Tuning an antibody against a Cro/CI family regulator

The target is a Cro/CI family transcriptional regulator from Pseudomonadota, or possibly one domain of it. The site is a mostly helical stretch near its N-terminus, where hydrophobic side chains and threonines lead into a proline and a charged patch.

Target sequence: MEKLKTFLMTIPKEERAPFAERCGTTWPFLRNVMYGQRTPGEKLCVALERESGKAVTRRDLRNDWFEIWPELAA

Starting antibody Fv, heavy and light variable domains: VH: EVQLQQSGAELVRPGSSVKISCKGSGYSLTDHLINWVKQRPGQGLEWIGQILQLLNLINYNGKFKGKATLTADKSSSTAYMQLSSLTSEDSAVYFCASIFVFDDFPLAFWGQGTSVTVSS VL: DIVLTQSPASLTVSLGQRATISCRASESSGGGGVYSAHWYQQKPGQPPKLLIYRNSKLQSGIPARFSGSGSRTDFTLTINPVEADDVATYYCQQYERYPLTFGGGTKLEIK

Computed backbone of the complex, before any changes:
Amino acid sequence: MEKLKTFLMTIPKEERAPFAERCGTTWPFLRNVMYGQRTPGEKLCVALERESGKAVTRRDLRNDWFEIWPELAA
Amino acid sequence: EVQLQQSGAELVRPGSSVKISCKGSGYSLTDHLINWVKQRPGQGLEWIGQILQLLNLINYNGKFKGKATLTADKSSSTAYMQLSSLTSEDSAVYFCASIFVFDDFPLAFWGQGTSVTVSS
Amino acid sequence: DIVLTQSPASLTVSLGQRATISCRASESSGGGGVYSAHWYQQKPGQPPKLLIYRNSKLQSGIPARFSGSGSRTDFTLTINPVEADDVATYYCQQYERYPLTFGGGTKLEIK
């Protein structure tokens, strides 16, 4: 989650809501995720990886990534 | 105080490339957003893009995609900007400027600038 | 892109007088919030220097005779009183949407 927090803090204030929308969520929800209050679902993890340009990856977002995406183990 | 040291002036031919460096003096740049800014003689300021080395995060102004390439080297605390396919329109002073990623004041620290002259 | 329009393009004042520089931001597509502006001073041969951030906050080491204000898309830098050391070009800048953009600049001169 430190990578997610660092990344989200780089986003200019007026880009935040549009970024969250492209991920299929809201900025308040992303704030809950980056402070550890909510776990991002599998679909949101994929979207965050895509929309961040892999600055944050699915492995960074889920401790159980190996069981969800075992192909990432290589 | 944060200090950014840029590489020296460049005199280059049209069609060539140039690579400008920006180094943090006595500190690491890994958690700083390093921004690059162009200023043509007697003109205003134009943002080129930014890089955050910690995350390999790069954002470009669309005007400079294909013209500018931003990179960074962790081992030397140095950010780089390469300009390709140079024309007279690229003759300018180029600045690097940094902000610590968690600070709330933008572009607080500036390098001294690097003059690039594209001669005919 | 957000266009920042500064006025005037140049300004001549007497020592000890007040100088006022305006910056107006264009509308951004995708909705509007309150925009923040940042102000820089640039002297010939030097990099820009941050003076004011987020409309009104004075950067460390900058004299209190520099002040800023603004609401929505209209922003103002005020220098009062103007001193000889203030001869420079002043730029506003927005960091609320990509790409980051600067105003066209205002040259300040002393009579």

Residues are numbered sequentially along each chain, and antibody residues are labelled heavy or light. All structures and binding effects here came from computational prediction, not from measurements at the bench.

At the start, the heavy chain lay against the target from Lys3 to Thr10, also reaching Ala55, while light CDR3 met Pro12, Glu14 and Glu15. A script chose the mutations, applying each set to the best design so far.

The first variant combined heavy Phe102→Leu with light Tyr98→Leu, and predicted affinity decreased sharply. Heavy Phe102, in CDR3, had rested on the target's Thr6 and Met9. Light Tyr98 had covered Pro12 and Glu15, with a backbone hydrogen bond to the latter. Leucine lacks their broad, flat rings, but with no reliable binding pose, neither change could be singled out.

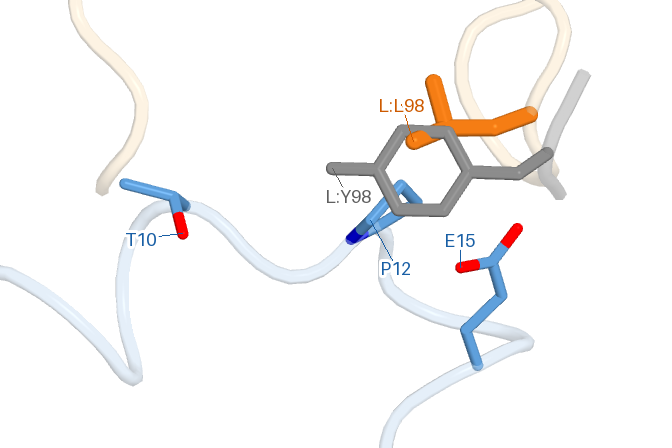
Light Tyr98→Leu beside target Thr10, Pro12 and Glu15, with the old side chain in gray, the new one in orange and target residues in blue. Only one of the repeated predictions is pictured each time, with dashes for its possible hydrogen bonds; the text goes by what most predictions agree on, which may be fewer bonds.

Heavy Leu55→Phe with light Glu96→Gly was expected to reduce affinity greatly. Heavy Leu55, in CDR2, had nestled among the target's Lys3, Thr6, Phe7 and Ala55, and light Glu96 had made a backbone-to-backbone hydrogen bond with target Glu14. The variant could not be placed with confidence. A ring may have crowded the first spot, or glycine may have loosened the loop at the second.

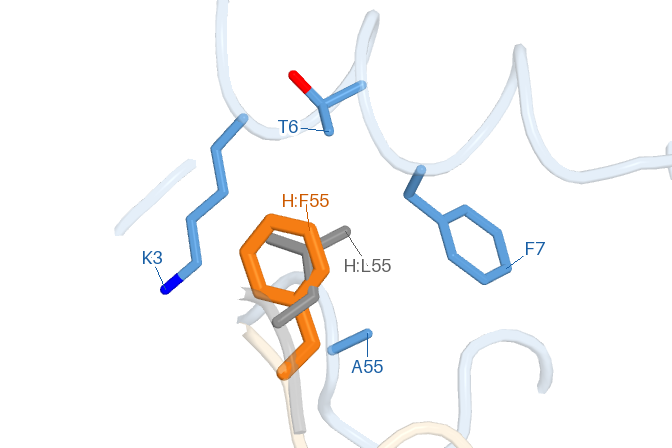
Heavy Leu55→Phe with target Lys3, Thr6, Phe7 and Ala55.

Heavy Leu55→Ile with light Ala37→Val left predicted affinity essentially unchanged. Isoleucine, as large and greasy as leucine, touched the same target residues, and light position 37 in CDR1 made no lasting contact either way. The starting design stayed in place.

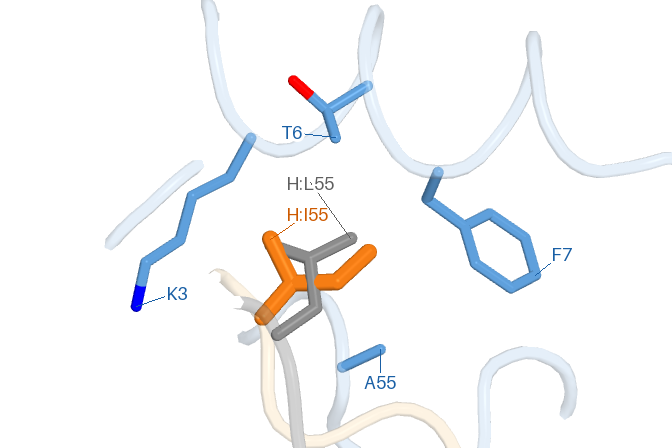
Heavy Leu55→Ile among target Lys3, Thr6, Phe7 and Ala55.

With light Ser36→Asp and light Glu96→Asp, predicted affinity increased. Light Ser36, in CDR1, had made no steady contact, while light Glu96 had held its negative charge close to the target's Glu14. Both aspartates formed salt bridges with target Lys13. The shorter light Asp96 also shed the like-charge encounter while keeping its packing and backbone bond with Glu14. Better charge matching probably explained the gain, though the credit could not be divided. This became the best design so far.

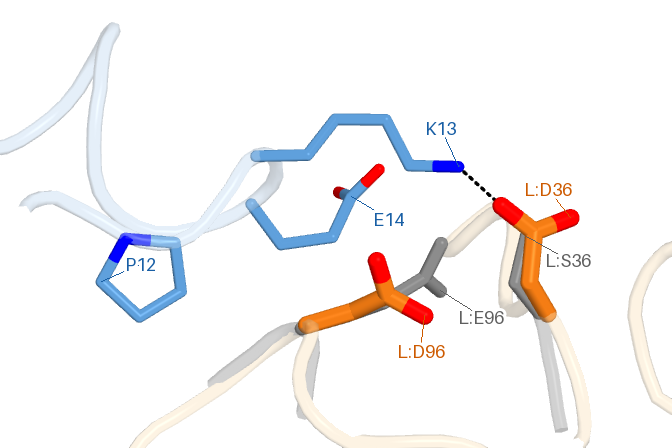
Light Glu96→Asp and Ser36→Asp near target Pro12, Lys13 and Glu14.

Light Arg97→Asn with light Tyr98→His brought a steep decrease in predicted affinity. In the updated design, light Arg97 had formed a salt bridge with target Glu14, and light Tyr98 had also hydrogen-bonded to the backbone of Thr10. No dependable pose emerged for the variant. Asparagine has no charge and histidine has less reach than tyrosine, so both interactions were plausibly at risk.

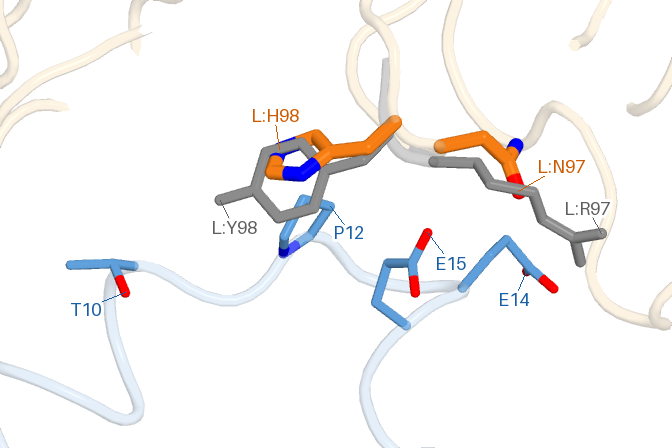
Light Tyr98→His and Arg97→Asn, laid onto the earlier design's pose, with target Thr10, Pro12, Glu14 and Glu15.

Next came heavy Leu57→Phe and light Tyr95→Phe, together expected to reduce affinity substantially. Heavy Leu57, in CDR2, had leaned on the target's Phe7 and Thr10, and light Tyr95 on Pro12. One mutation added bulk and the other removed a hydroxyl, but the resulting complex was too uncertain to show which mattered.

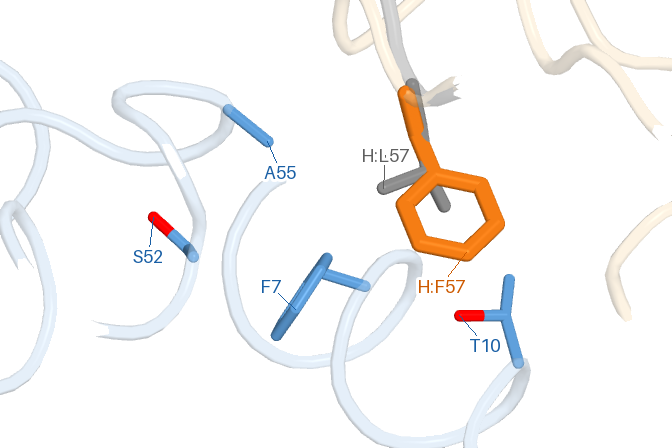
Heavy Leu57→Phe near target Phe7, Thr10, Ser52 and Ala55.

Heavy Leu55→Asp with light Tyr98→Asn also lowered predicted affinity by a wide margin, leaving no trustworthy pose. Burying a charge beside target Phe7, where leucine had sat, would probably be costly. Asparagine would also offer Pro12 far less surface than the tyrosine ring had.

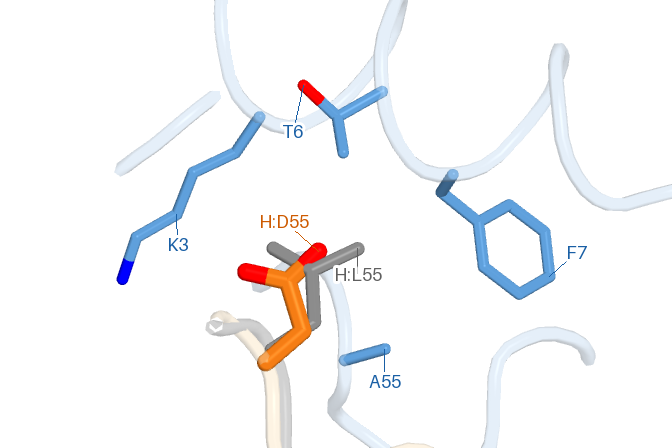
Heavy Leu55→Asp, laid onto the earlier design's pose, with target Lys3, Thr6, Phe7 and Ala55.

When heavy Leu55→Ile was paired with light Tyr98→Ser, predicted affinity decreased. Isoleucine again preserved the leucine's contacts. Serine kept the backbone bond to target Glu15 but lost the packing against Pro12 and Glu15 and the bond to Thr10, while heavy Phe102 came away from Thr6. Since isoleucine had been tolerated earlier, the missing tyrosine was the likelier cause.

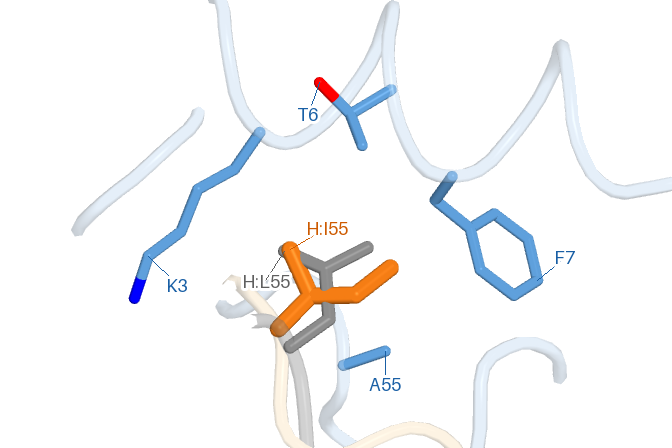
Heavy Leu55→Ile against target Lys3, Thr6, Phe7 and Ala55.

Heavy Leu57→Val with heavy Ile99→Arg was expected to enhance affinity. The smaller valine stayed on target Phe7 but let go of Thr10. In CDR3, heavy Ile99 had had no steady partner, whereas the long arginine donated a hydrogen bond to the backbone of Met9. Heavy Val101 gained contact with Met9 and Thr10, and light Tyr35 with Glu14, although heavy Leu55 lost Ala55. The new bond and the repacking may both have helped. Both mutations were carried into the new best design so far.

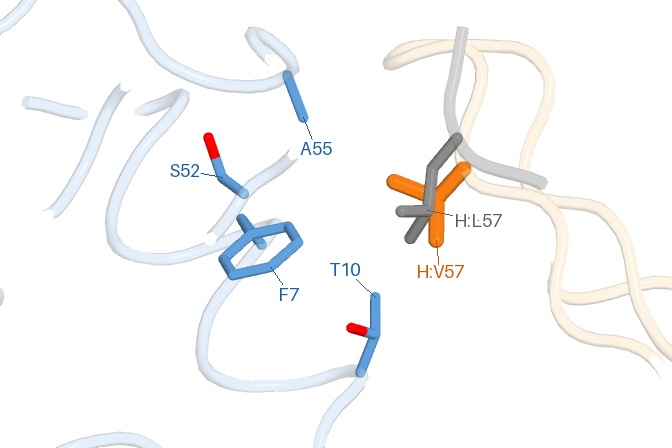
Heavy Leu57→Val with target Phe7, Thr10, Ser52 and Ala55.

Light Gly33→Leu with light Tyr98→His decreased predicted affinity. Light position 33, in CDR1, only grazed target Glu14 before and after. Histidine retained Pro12 and the backbone bond to Glu15, but gave up the Thr10 bond and the Glu15 packing. Heavy Val101 also slipped off Thr10, light Tyr95 left Pro12, and light Val34 lost a backbone bond to Lys13, suggesting a wider loosening.

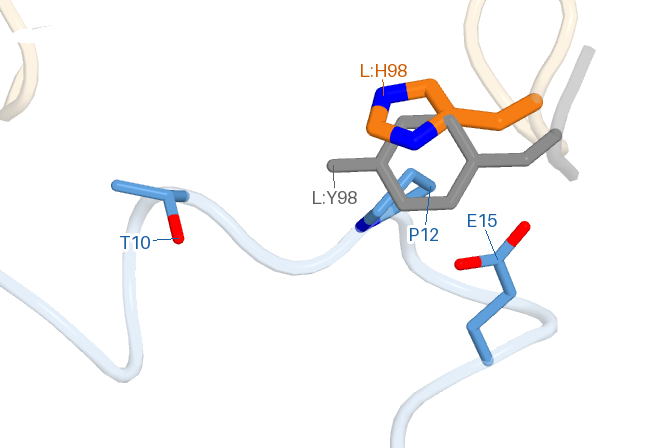
Light Tyr98→His beside target Thr10, Pro12 and Glu15.

Heavy Phe102→His with light Tyr98→His was likewise expected to reduce affinity. Heavy Phe102 had by now been lying against the target's Lys5, Thr6 and Met9; its more polar replacement lost Met9 but added a hydrogen bond to Thr6. Light His98 packed against both Pro12 and Glu15 this time, yet again missed the Thr10 backbone. Heavy Val101 and light Tyr95 lost the same contacts as in the previous variant.

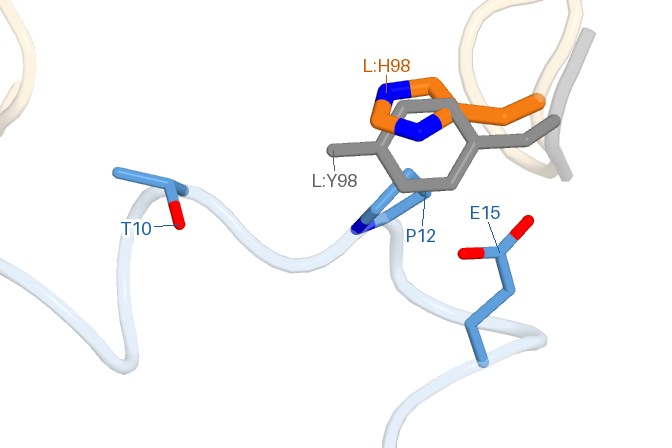
Light Tyr98→His with target Thr10, Pro12 and Glu15.

For light Ser29→Leu with light Tyr98→His, predicted affinity fell dramatically, and no convincing pose remained. Light Ser29, in CDR1, had not been in steady contact with the target. The contacts did not explain why this pairing fared so much worse than the previous two.

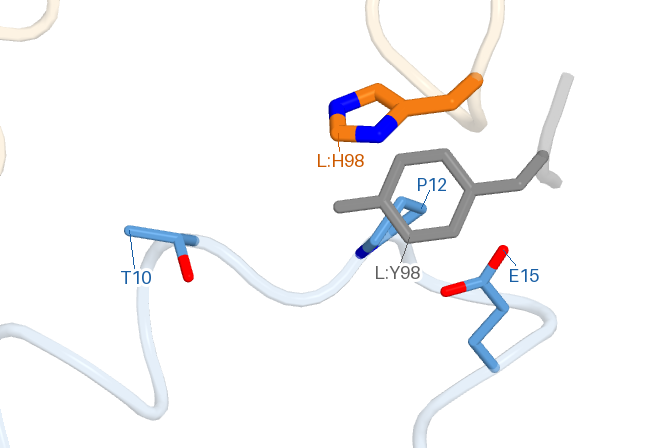
Light Tyr98→His near target Thr10, Pro12 and Glu15.

Light Tyr95→Phe with light Tyr98→Ile produced a large decrease in predicted affinity. Both new residues still touched target Pro12, but isoleucine, with no polar group on its side chain, lost the Thr10 bond, along with the Glu15 packing. Heavy Leu33 left Thr10 too. Target Lys13 changed partners, losing light Val34 and Asp96 while gaining light Tyr35 and a salt bridge to heavy Asp104. Those new contacts evidently did not compensate.

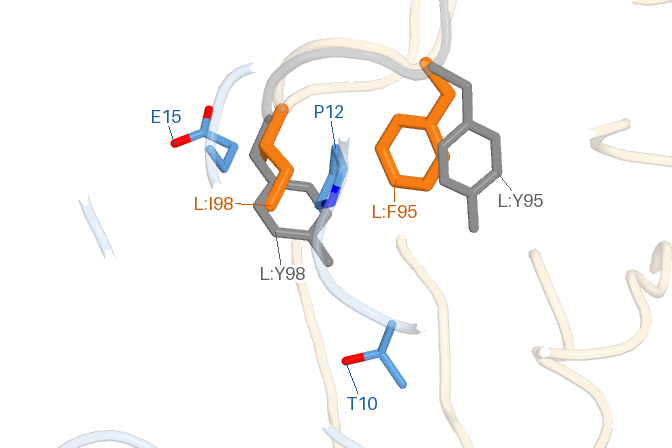
Light Tyr98→Ile and Tyr95→Phe with target Thr10, Pro12 and Glu15.

Combining heavy Phe102→His with light Gly33→Leu left predicted affinity about level, and the pair was not kept. The histidine merely brushed target Thr6 and Met9, the leucine remained at the edge of Glu14, and light Val34 lost its bond to Lys13. Each mutation had earlier accompanied light Tyr98→His in a decline, so their neutrality together pointed to the tyrosine's removal as the cause of those losses.

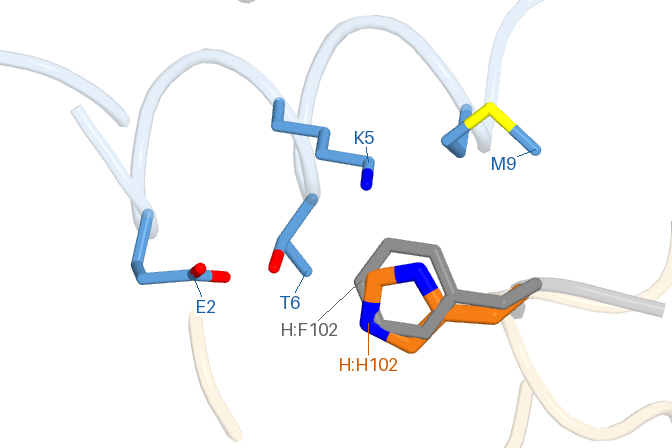
Heavy Phe102→His near target Glu2, Lys5, Thr6 and Met9.

Light Tyr95→Asp with light Tyr98→His was expected to reduce affinity. The small, charged aspartate hardly reached target Pro12, and histidine again lacked the Thr10 bond and the Glu15 packing. Heavy Leu33 and Val101 both lost Thr10, light Val34 lost Lys13, and light Asp96 came close to the like charge of Glu14. The aspartate's own share in the decline was unclear.

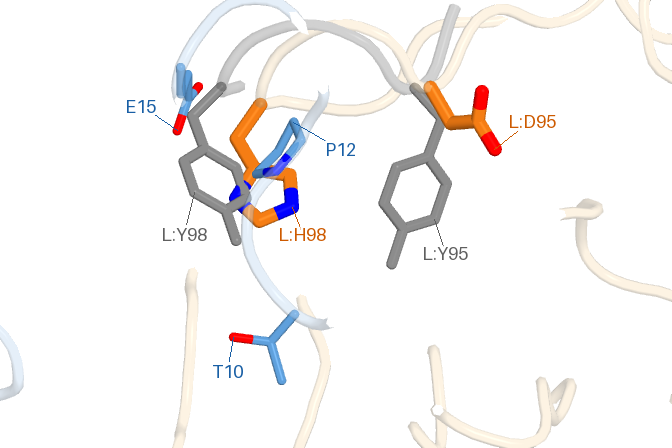
Light Tyr98→His and Tyr95→Asp with target Thr10, Pro12 and Glu15.

The best design overall carried heavy Leu57→Val and Ile99→Arg together with light Ser36→Asp and Glu96→Asp. Its interface was modelled with confidence, and its predicted affinity was far higher than at the start.

Final sequence: VH: EVQLQQSGAELVRPGSSVKISCKGSGYSLTDHLINWVKQRPGQGLEWIGQILQLLNVINYNGKFKGKATLTADKSSSTAYMQLSSLTSEDSAVYFCASRFVFDDFPLAFWGQGTSVTVSS VL: DIVLTQSPASLTVSLGQRATISCRASESSGGGGVYDAHWYQQKPGQPPKLLIYRNSKLQSGIPARFSGSGSRTDFTLTINPVEADDVATYYCQQYDRYPLTFGGGTKLEIK

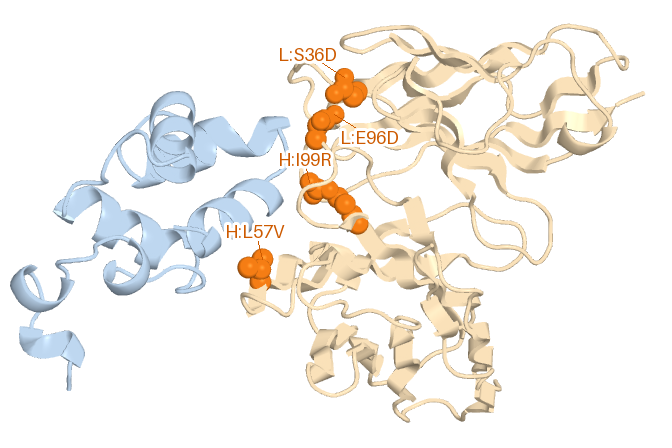
The whole final complex, with the target in pale blue, the antibody in pale orange and side chains that differ from the start as orange spheres.

Against this target, the predictions favored aliphatic side chains along the face formed by Thr6, Phe7, Met9 and Thr10: leucine or isoleucine at heavy 55, supported by heavy Leu33, Val57 and Val101. Heavy Val57 came paired with heavy Arg99, which reached the Met9 backbone. Heavy 102 appeared more forgiving, accepting histidine as well as phenylalanine. On the charged patch, the predictions favored aspartates at light 36 and 96 for target Lys13, and light Arg97 for Glu14.

The clearest preference was for tyrosine at light 98, whose ring could cover Pro12 and Glu15 while its hydroxyl reached toward the Thr10 backbone. Every variant that replaced it had lower predicted affinity, though always with a second mutation present. On similarly paired evidence, the predictions argued against replacing light Tyr95, putting phenylalanine at heavy 55 or 57, placing aspartate at heavy 55, or leaving an acidic side chain facing the target's Glu14.